# Substitutions in a minibinder against the FAD-binding domain of sulfite reductase

The target is the FAD-binding FR-type domain of the sulfite reductase [NADPH] flavoprotein alpha-component from Buchnera aphidicola subsp. Acyrthosiphon pisum. The site spans several strands and their neighboring loops, and a 69-residue minibinder meets it with its second and third helices.

Target sequence: KNPAEGIILTNQKITGRNSKKDVHHIEIDISNLNIKYSPGDALGVWYKNDSNLVKNILELLSINISETITIKNDVITIFDALQNHFELTNNTKNIIKSYANFSKNKFLKDIISNDSDLENYTINTPLIKMIHDHPLKLSSQQLIGLLRPLTPRLYSISSSQEEIDNEIHITVGVVKKLISGHVYLGGASGYLSQSLKSDDIIKIFIQTNDNFRLP

Starting binder: SFSERFDRLLAGIPDDDGEALADVQEEFMRLLAEEAARSGLTPAEVRQIIANFNKKSHQVIRRIRKVRQ

Predicted complex (target, then binder):
Amino acid sequence: KNPAEGIILTNQKITGRNSKKDVHHIEIDISNLNIKYSPGDALGVWYKNDSNLVKNILELLSINISETITIKNDVITIFDALQNHFELTNNTKNIIKSYANFSKNKFLKDIISNDSDLENYTINTPLIKMIHDHPLKLSSQQLIGLLRPLTPRLYSISSSQEEIDNEIHITVGVVKKLISGHVYLGGASGYLSQSLKSDDIIKIFIQTNDNFRLP
Amino acid sequence: SFSERFDRLLAGIPDDDGEALADVQEEFMRLLAEEAARSGLTPAEVRQIIANFNKKSHQVIRRIRKVRQ
């Protein structure tokens, strides 16, 4: 059940000075893997949350970074749990409702009582921004109880094994939200663009594209 | 045709515009499923369309990388 481990060959920003967006071309060596892919398949990527993001969340919630928890019979630190096992960038309506109920915050309670306000808040407020604007003390168990598990992200493969037998190439647009003068990066696209260098390991799998099946 | 539309979009991408390339790649994948259903394409035909697009997209990437080096 473990994903395959590819090796980063190239991670190059390909947007120029005429673009406000950040786009990366990434080449991954799969020569040590017994992987075949076809046109239309996607690359599944497992990613890690940025360590500074994890530290900031724990500080804002008054949680000791070394505190341990149990996940599926493994005892790990809350830091490792957040970095590797939970979604920390996207906010959801359910997360916002749970957080509001912990916080006794009137602003958040008013938002969750109105469907339109909750929808707008969800779209416009990354998880870390909500926590930053409305900090509170939580236990490690309360925190992981409100979070969603980290899921892999899928990227369309831009290479062909017919041309480049032992490589997978993807094009990654960095997800950025500018809110009140602060830039908030997407989890997977931030990891792929900012954290990976040549020779780093990337955890991947091939996802067949079932959307192209005939009825 | 669908393929000709995307051939033109790829050909029109400036050598310093990786954003345009990413947008075209995203648009291609989003619209391909609908086009395949509308045109009654077999899975083999769909895979060939994707293979051709990826090949041309890779040529665009090579041009952009050359400029960015």

The target's strands present Gln12, Val23, His25, Glu27, Ile157 and Thr171. Its loops add Ile14, Lys21, Pro39, Ser158 and Glu163, and a helix supplies Phe212. Every structure and outcome here is a computed prediction, untested by experiment. Each mutant is made from, and compared with, the best design so far, called the incumbent.

1. The first mutant combines Q25L and V46S. Binder Gln25, on helix 2, hydrogen-bonds to target Thr171, while Val46, on helix 3, rests against target Phe212. Computed binding falls sharply, and the starting design stays. The mutant cannot be placed reliably on the target. Losing either the hydrogen bond or the nonpolar contact could be responsible, and the pair does not separate them.

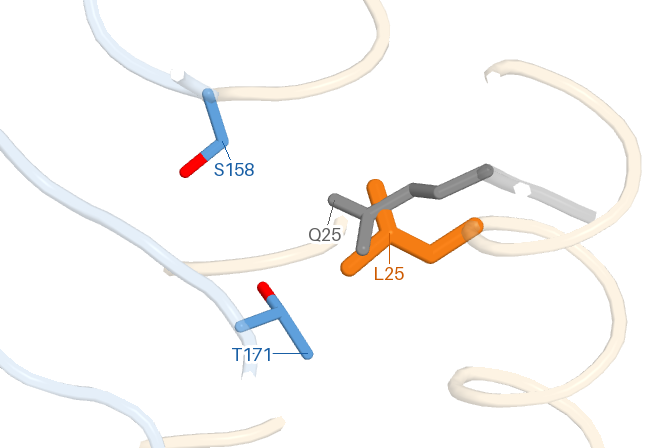
Q25L, laid onto the earlier design's pose near target Ser158 and Thr171, with the old side chain gray, the new one orange and target residues blue. In every panel, a dashed line is a polar contact in that particular model; some don't hold up in repeat predictions, and the text doesn't count them.

2. I64M changes a helix 3 residue that leans on target Ile14. Predicted binding is reduced, so Ile64 is retained. There is no dependable pose to inspect, but a compact, branched isoleucine may fit against Ile14 better than a longer, more flexible methionine.

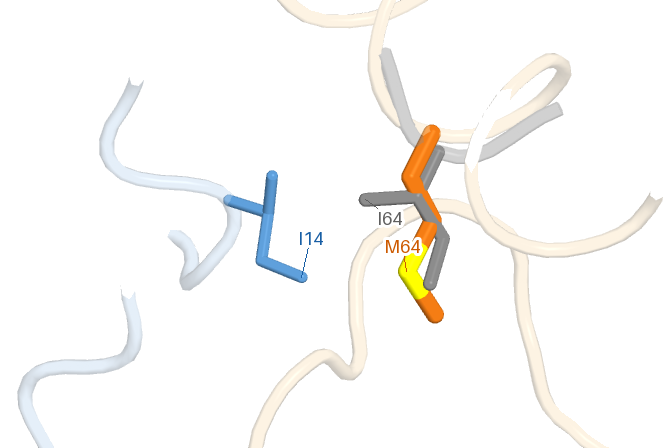
I64M beside target Ile14.

3. R65T and R68I replace two arginines late in helix 3. Arg65 hydrogen-bonds to target Gln12, lies against Gln12 and His25, and forms a salt bridge with Glu27. Arg68 bonds to the target backbone at Lys13 and Thr15 and covers Ile14 and Thr15. Predicted binding is essentially unchanged, and neither substitution is kept. Thr65 touches only target His25, and Ile68 only Ile14. The arginines' polar contacts may give little net benefit, perhaps because they cost hydration and side-chain freedom.

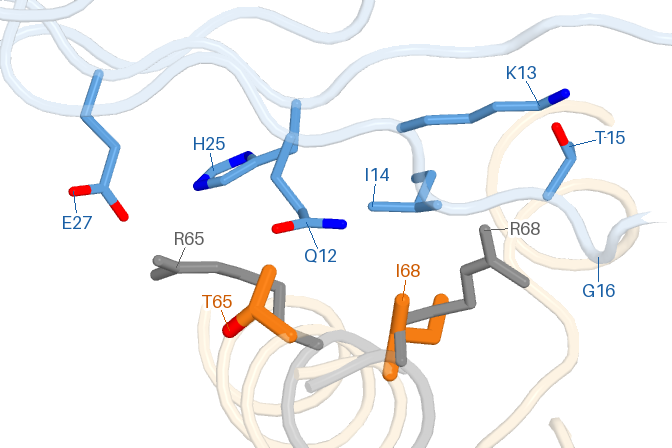
R65T and R68I with target Gln12, Ile14, Thr15, His25 and Glu27.

4. A33P comes with R68Y. Ala33, on helix 2, only grazes target Asn211 and Phe212, and Arg68 runs along target Lys13 to Thr15. The modelled interaction gets stronger, and this mutant becomes the incumbent. Pro33 settles against target Phe212. Tyr68 lies over target Ile14, Thr15 and Gly16 and hydrogen-bonds to the Gly16 backbone, while the binder's main chain at 65 and 68 gains bonds to target Gln12. A flat ring with a polar tip plausibly suits this loop, though the gain cannot be assigned to either substitution alone.

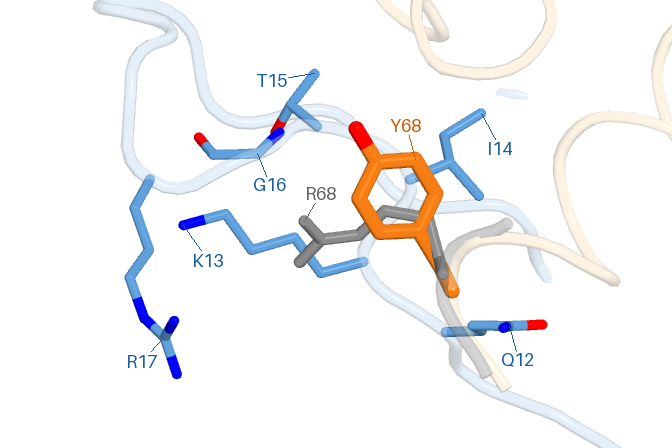
R68Y along the target stretch from Gln12 to Arg17.

5. I61L moves the branch point of a helix 3 side chain that contacts target His25. The calculation favors it, and Leu61 is carried forward. Leucine keeps His25 and also reaches target Ile14, although binder Glu19 loses its salt bridge to target Lys21. A better fit in shape is a likely reason, and leucine's greater helix propensity may help.

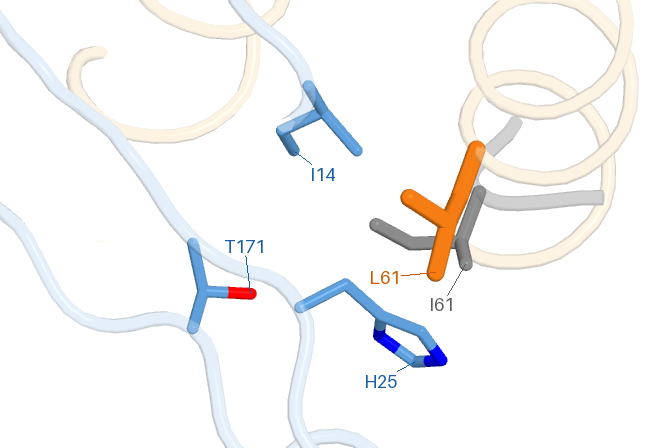
I61L among target Ile14, His25 and Thr171.

6. A22L enlarges a helix 2 residue whose methyl group sits on target Val23. Computed binding goes up by a large margin, making this the new incumbent. Leu22 spans target Val23 and Thr171. It probably fills space over the strands that alanine leaves open, burying more nonpolar surface.

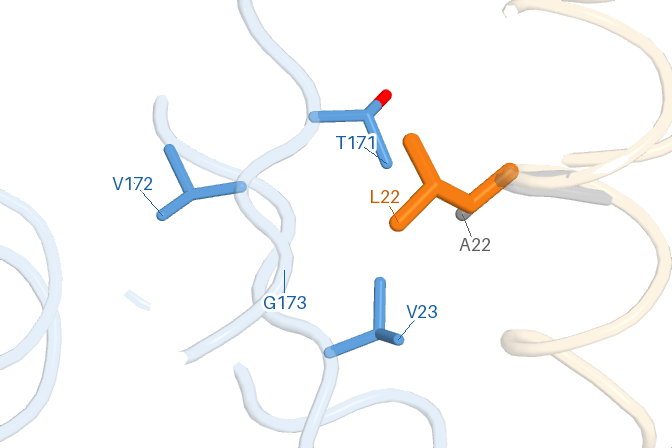
A22L facing target Val23, Thr171, Val172 and Gly173.

7. I50R and Y68F both fall on helix 3. Ile50 lies against target Pro39 and Gly40, and Tyr68 covers target Ile14 to Gly16, bonding to the Gly16 backbone. The modelled interaction becomes much weaker, and the incumbent stands. No trustworthy pose emerges. Arginine would bring a charge to a nonpolar contact, and phenylalanine lacks tyrosine's hydrogen-bonding hydroxyl, so either or both could matter.

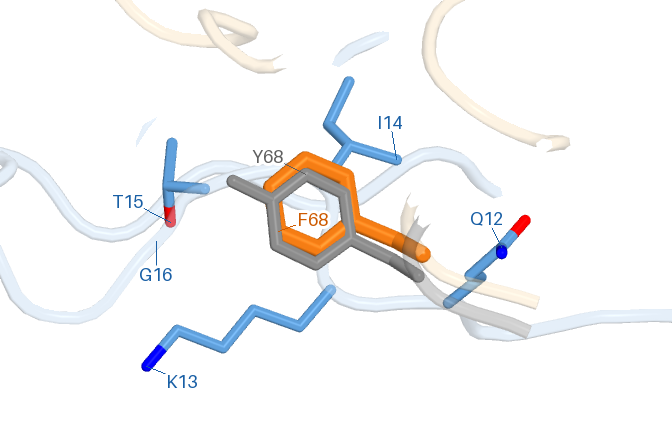
Y68F next to target Gln12 through Gly16.

8. This mutant carries D17Y and R47L. Asp17, in a binder loop, brushes target Ile14, and Arg47, on helix 3, has only marginal contact with target Ser38 and Pro39. The pair is strongly disfavored by the calculation and is dropped. Its position on the target is uncertain, and the faint original contacts do not explain so large a loss. Exchanging charged residues for hydrophobic ones might disturb the binder itself.

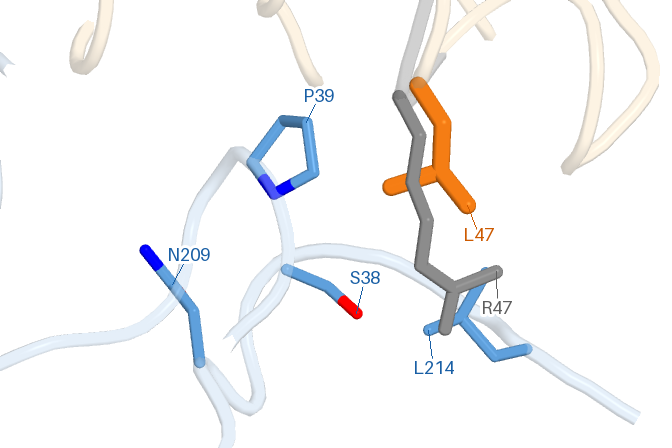
R47L with target Ser38, Pro39, Asn209 and Leu214.

9. G18W is paired with R47I. Gly18, on helix 2, makes a main-chain hydrogen bond to the backbone of target Ile14, while Arg47 skims target Ser38 and Pro39. Predicted binding is greatly reduced, leaving the incumbent in place. Again the complex cannot be modelled with confidence. Tryptophan may block the close backbone approach that glycine allows. However, both mutants that replace Arg47 fare badly, so that position may contribute too.

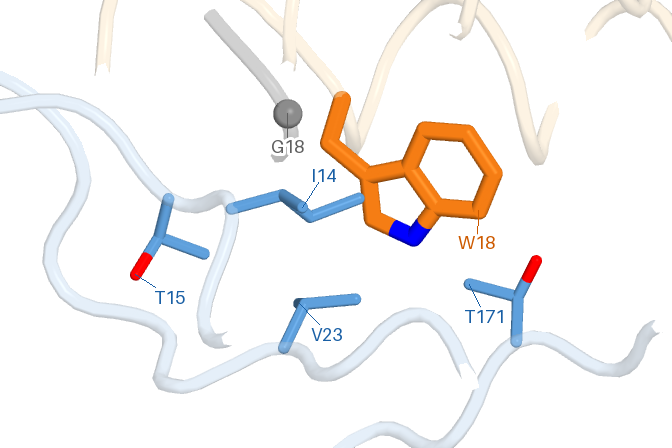
G18W near target Ile14, Thr15, Val23 and Thr171.

10. L32V and H58Q alter helices 2 and 3, respectively. In the incumbent, Leu32 has no consistent partner on the target, and His58 only just reaches target His169. Predicted binding improves, and both substitutions are carried forward. Val32 makes glancing contact with target Phe212, whereas Gln58 hydrogen-bonds to the backbone and side chain of target Ser158. The amide's fit to this polar loop is the more visible explanation, but neither change is tested alone.

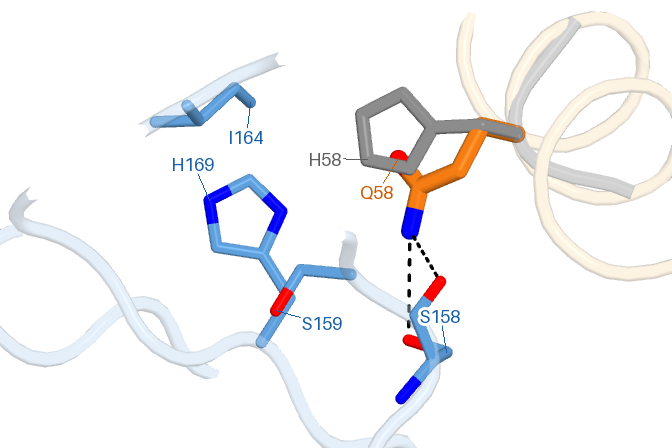
H58Q beside target Ser158, Ser159, Ile164 and His169.

11. L22F puts an aromatic ring where leucine covers target Val23 and Thr171. Computed binding holds about level, so Leu22 stays. Phe22 keeps those partners and extends to target Lys21 and Gly173. There appears to be room for a ring, but leucine may already bury the surface that matters.

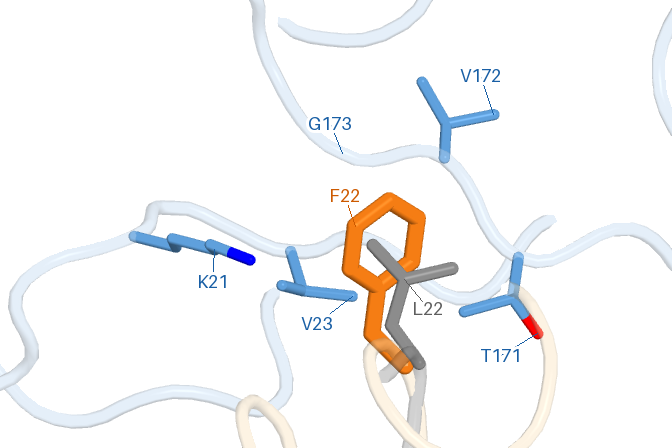
L22F with target Lys21, Val23 and Thr171 to Gly173.

12. N54H and K55Y change neighbors on helix 3. Asn54 hydrogen-bonds to the backbone of target Ile157 and rests on Ser158, and Lys55 lies alongside target Glu163. The calculation shows no real preference, and the incumbent is kept. His54 and Tyr55 reproduce the old contacts, though binder Gln58 loses its bond to the target Ser158 side chain. Since tyrosine serves here, the contact with Glu163 seems not to need a positive charge.

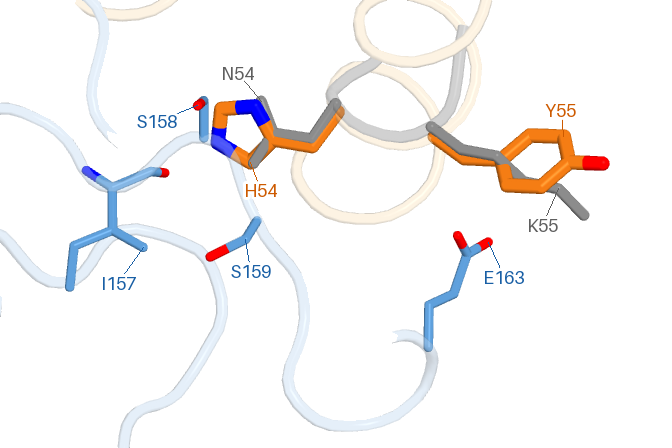
N54H and K55Y opposite target Ile157, Ser158, Ser159 and Glu163.

13. Q69S shortens the binder's terminal residue, which lies at the fringe of target Gln12. The modelled interaction is about as strong as before, and the substitution is not adopted. Ser69 is just as peripheral, suggesting that this side chain contributes little.

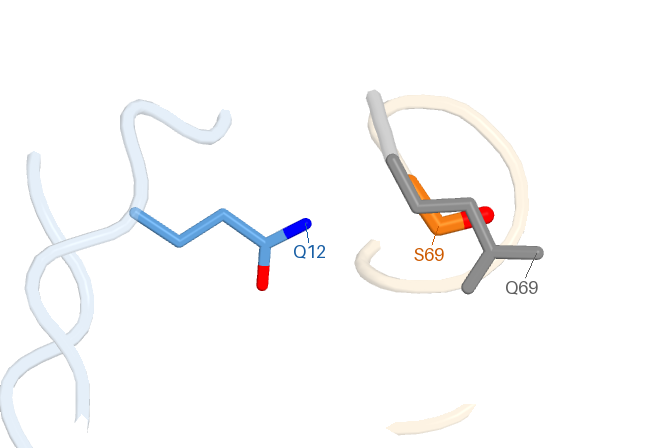
Q69S near target Gln12.

14. L22Y is combined with N54S. Leu22 contacts target Val23 and Thr171, and Asn54 engages the target's Ile157 backbone and Ser158. Computed binding drops steeply, and both are discarded. Tyr22 touches target Lys21, Val23 and Gly173 but not Thr171, while Ser54 bonds to the backbone of target Ser158 in place of Ile157. Because phenylalanine is tolerated at 22, ring size alone is an unlikely cause. The hydroxyl may be hard to accommodate, serine may be too short at 54, or both.

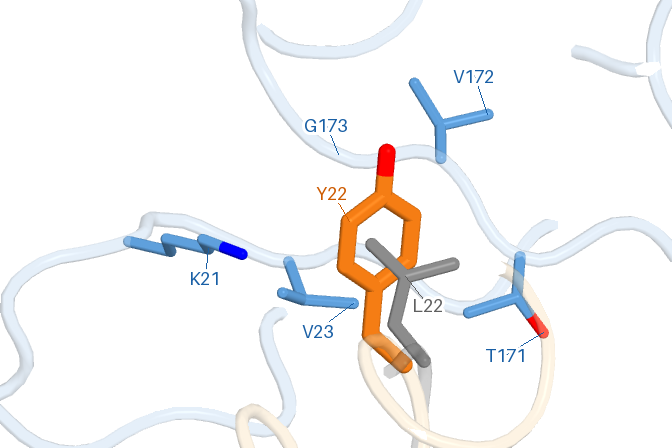
L22Y facing target Lys21, Val23 and Thr171 to Gly173.

15. N54H now appears alone, replacing the amide that meets target Ile157 and Ser158. Predicted binding is effectively unchanged, and Asn54 remains. Histidine preserves the Ile157 backbone bond and the Ser158 contact, while binder Gln58 again loses its bond to the Ser158 side chain. Histidine thus looks like an adequate stand-in, which also suggests that K55Y is close to neutral in mutant 12.

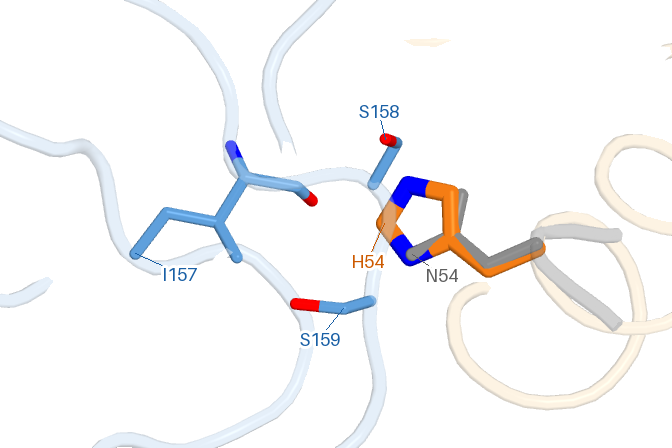
N54H beside target Ile157, Ser158 and Ser159.

16. R65E reverses the charge of the residue that bonds to target Gln12, lies against His25 and pairs with Glu27. Computed binding hardly moves, and the incumbent keeps Arg65. Glu65 hydrogen-bonds to target His25 and sits near Glu27, which is also negative. The new bond may offset some loss, but together with mutant 3 this suggests that the salt bridge is dispensable.

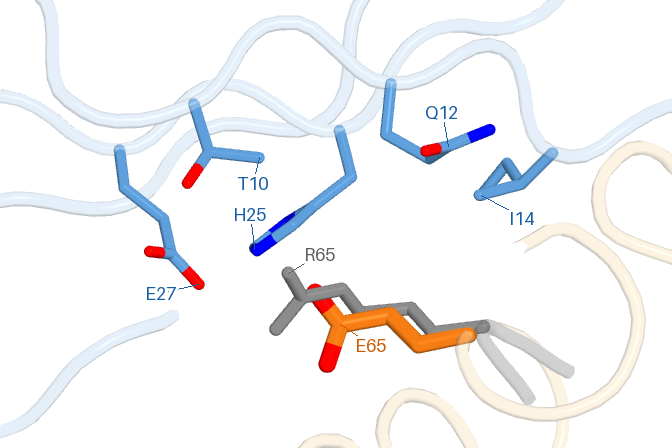
R65E among target Thr10, Gln12, Ile14, His25 and Glu27.

17. Q58R replaces the glutamine that hydrogen-bonds to target Ser158. The mutant is neither favored nor disfavored by the calculation, so Gln58 stays. Arg58 keeps the Ser158 backbone bond and forms a salt bridge with target Glu163. The bond to the Ser158 side chain disappears, however, and binder Asn54 loses its contacts with target Ile157 and Ser158. The gains and losses probably cancel.

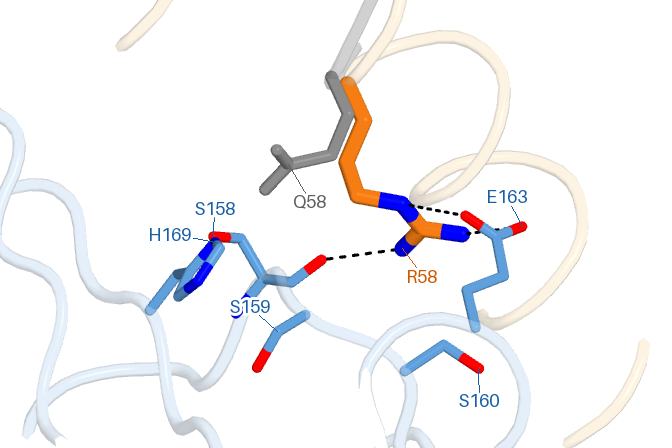
Q58R with target Ser158, Ser159, Ser160, Glu163 and His169.

The best design overall is mutant 10, which differs from the start by A22L, L32V, A33P, H58Q, I61L and R68Y. Its predicted binding is far stronger than the starting design's, and its interface is modelled with confidence.

Final binder: SFSERFDRLLAGIPDDDGEALLDVQEEFMRLVPEEAARSGLTPAEVRQIIANFNKKSQQVLRRIRKVYQ

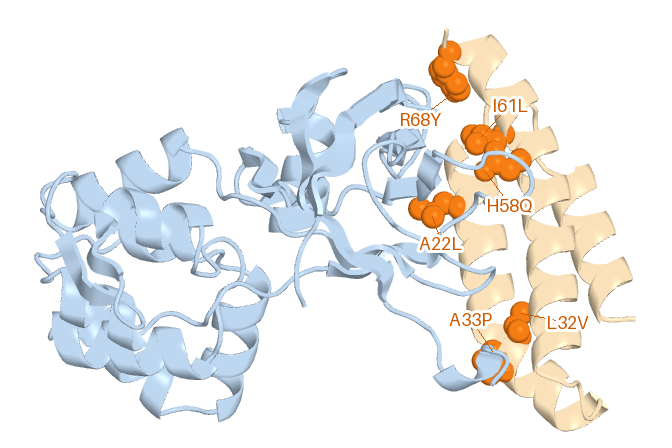
The whole final complex, with the target pale blue, the binder pale orange and the side chains that differ from the start as orange spheres.

Against this target, the predictions most clearly favor well-fitted nonpolar side chains over the strands. Binder position 22 does best with leucine or phenylalanine across target Val23 and Thr171. Leucine is preferred to isoleucine at 61, against target His25, and isoleucine to methionine at 64, against target Ile14.

Along the target's loops, the predictions favor side chains that can hydrogen-bond to the backbone. These are asparagine or histidine at binder position 54 and glutamine or arginine at 58, facing target Ile157 and Ser158, and tyrosine at 68, over target Ile14 to Gly16. The gains at 58 and 68 come together with Val32 and Pro33, respectively, so those are worth keeping too. Charge at binder positions 55 and 65, and the choice of residue at 69, appear to matter little.

The large predicted losses all come from paired substitutions, so the individual causes remain uncertain. The cautious course is to keep binder Gly18 for its close approach to target Ile14, Gln25 for its bond to target Thr171, and nonpolar Val46 and Ile50 against target Phe212 and Pro39, respectively. The predictions likewise argue against hydrophobic replacements for binder Asp17 and Arg47, and against combining tyrosine at 22 with serine at 54.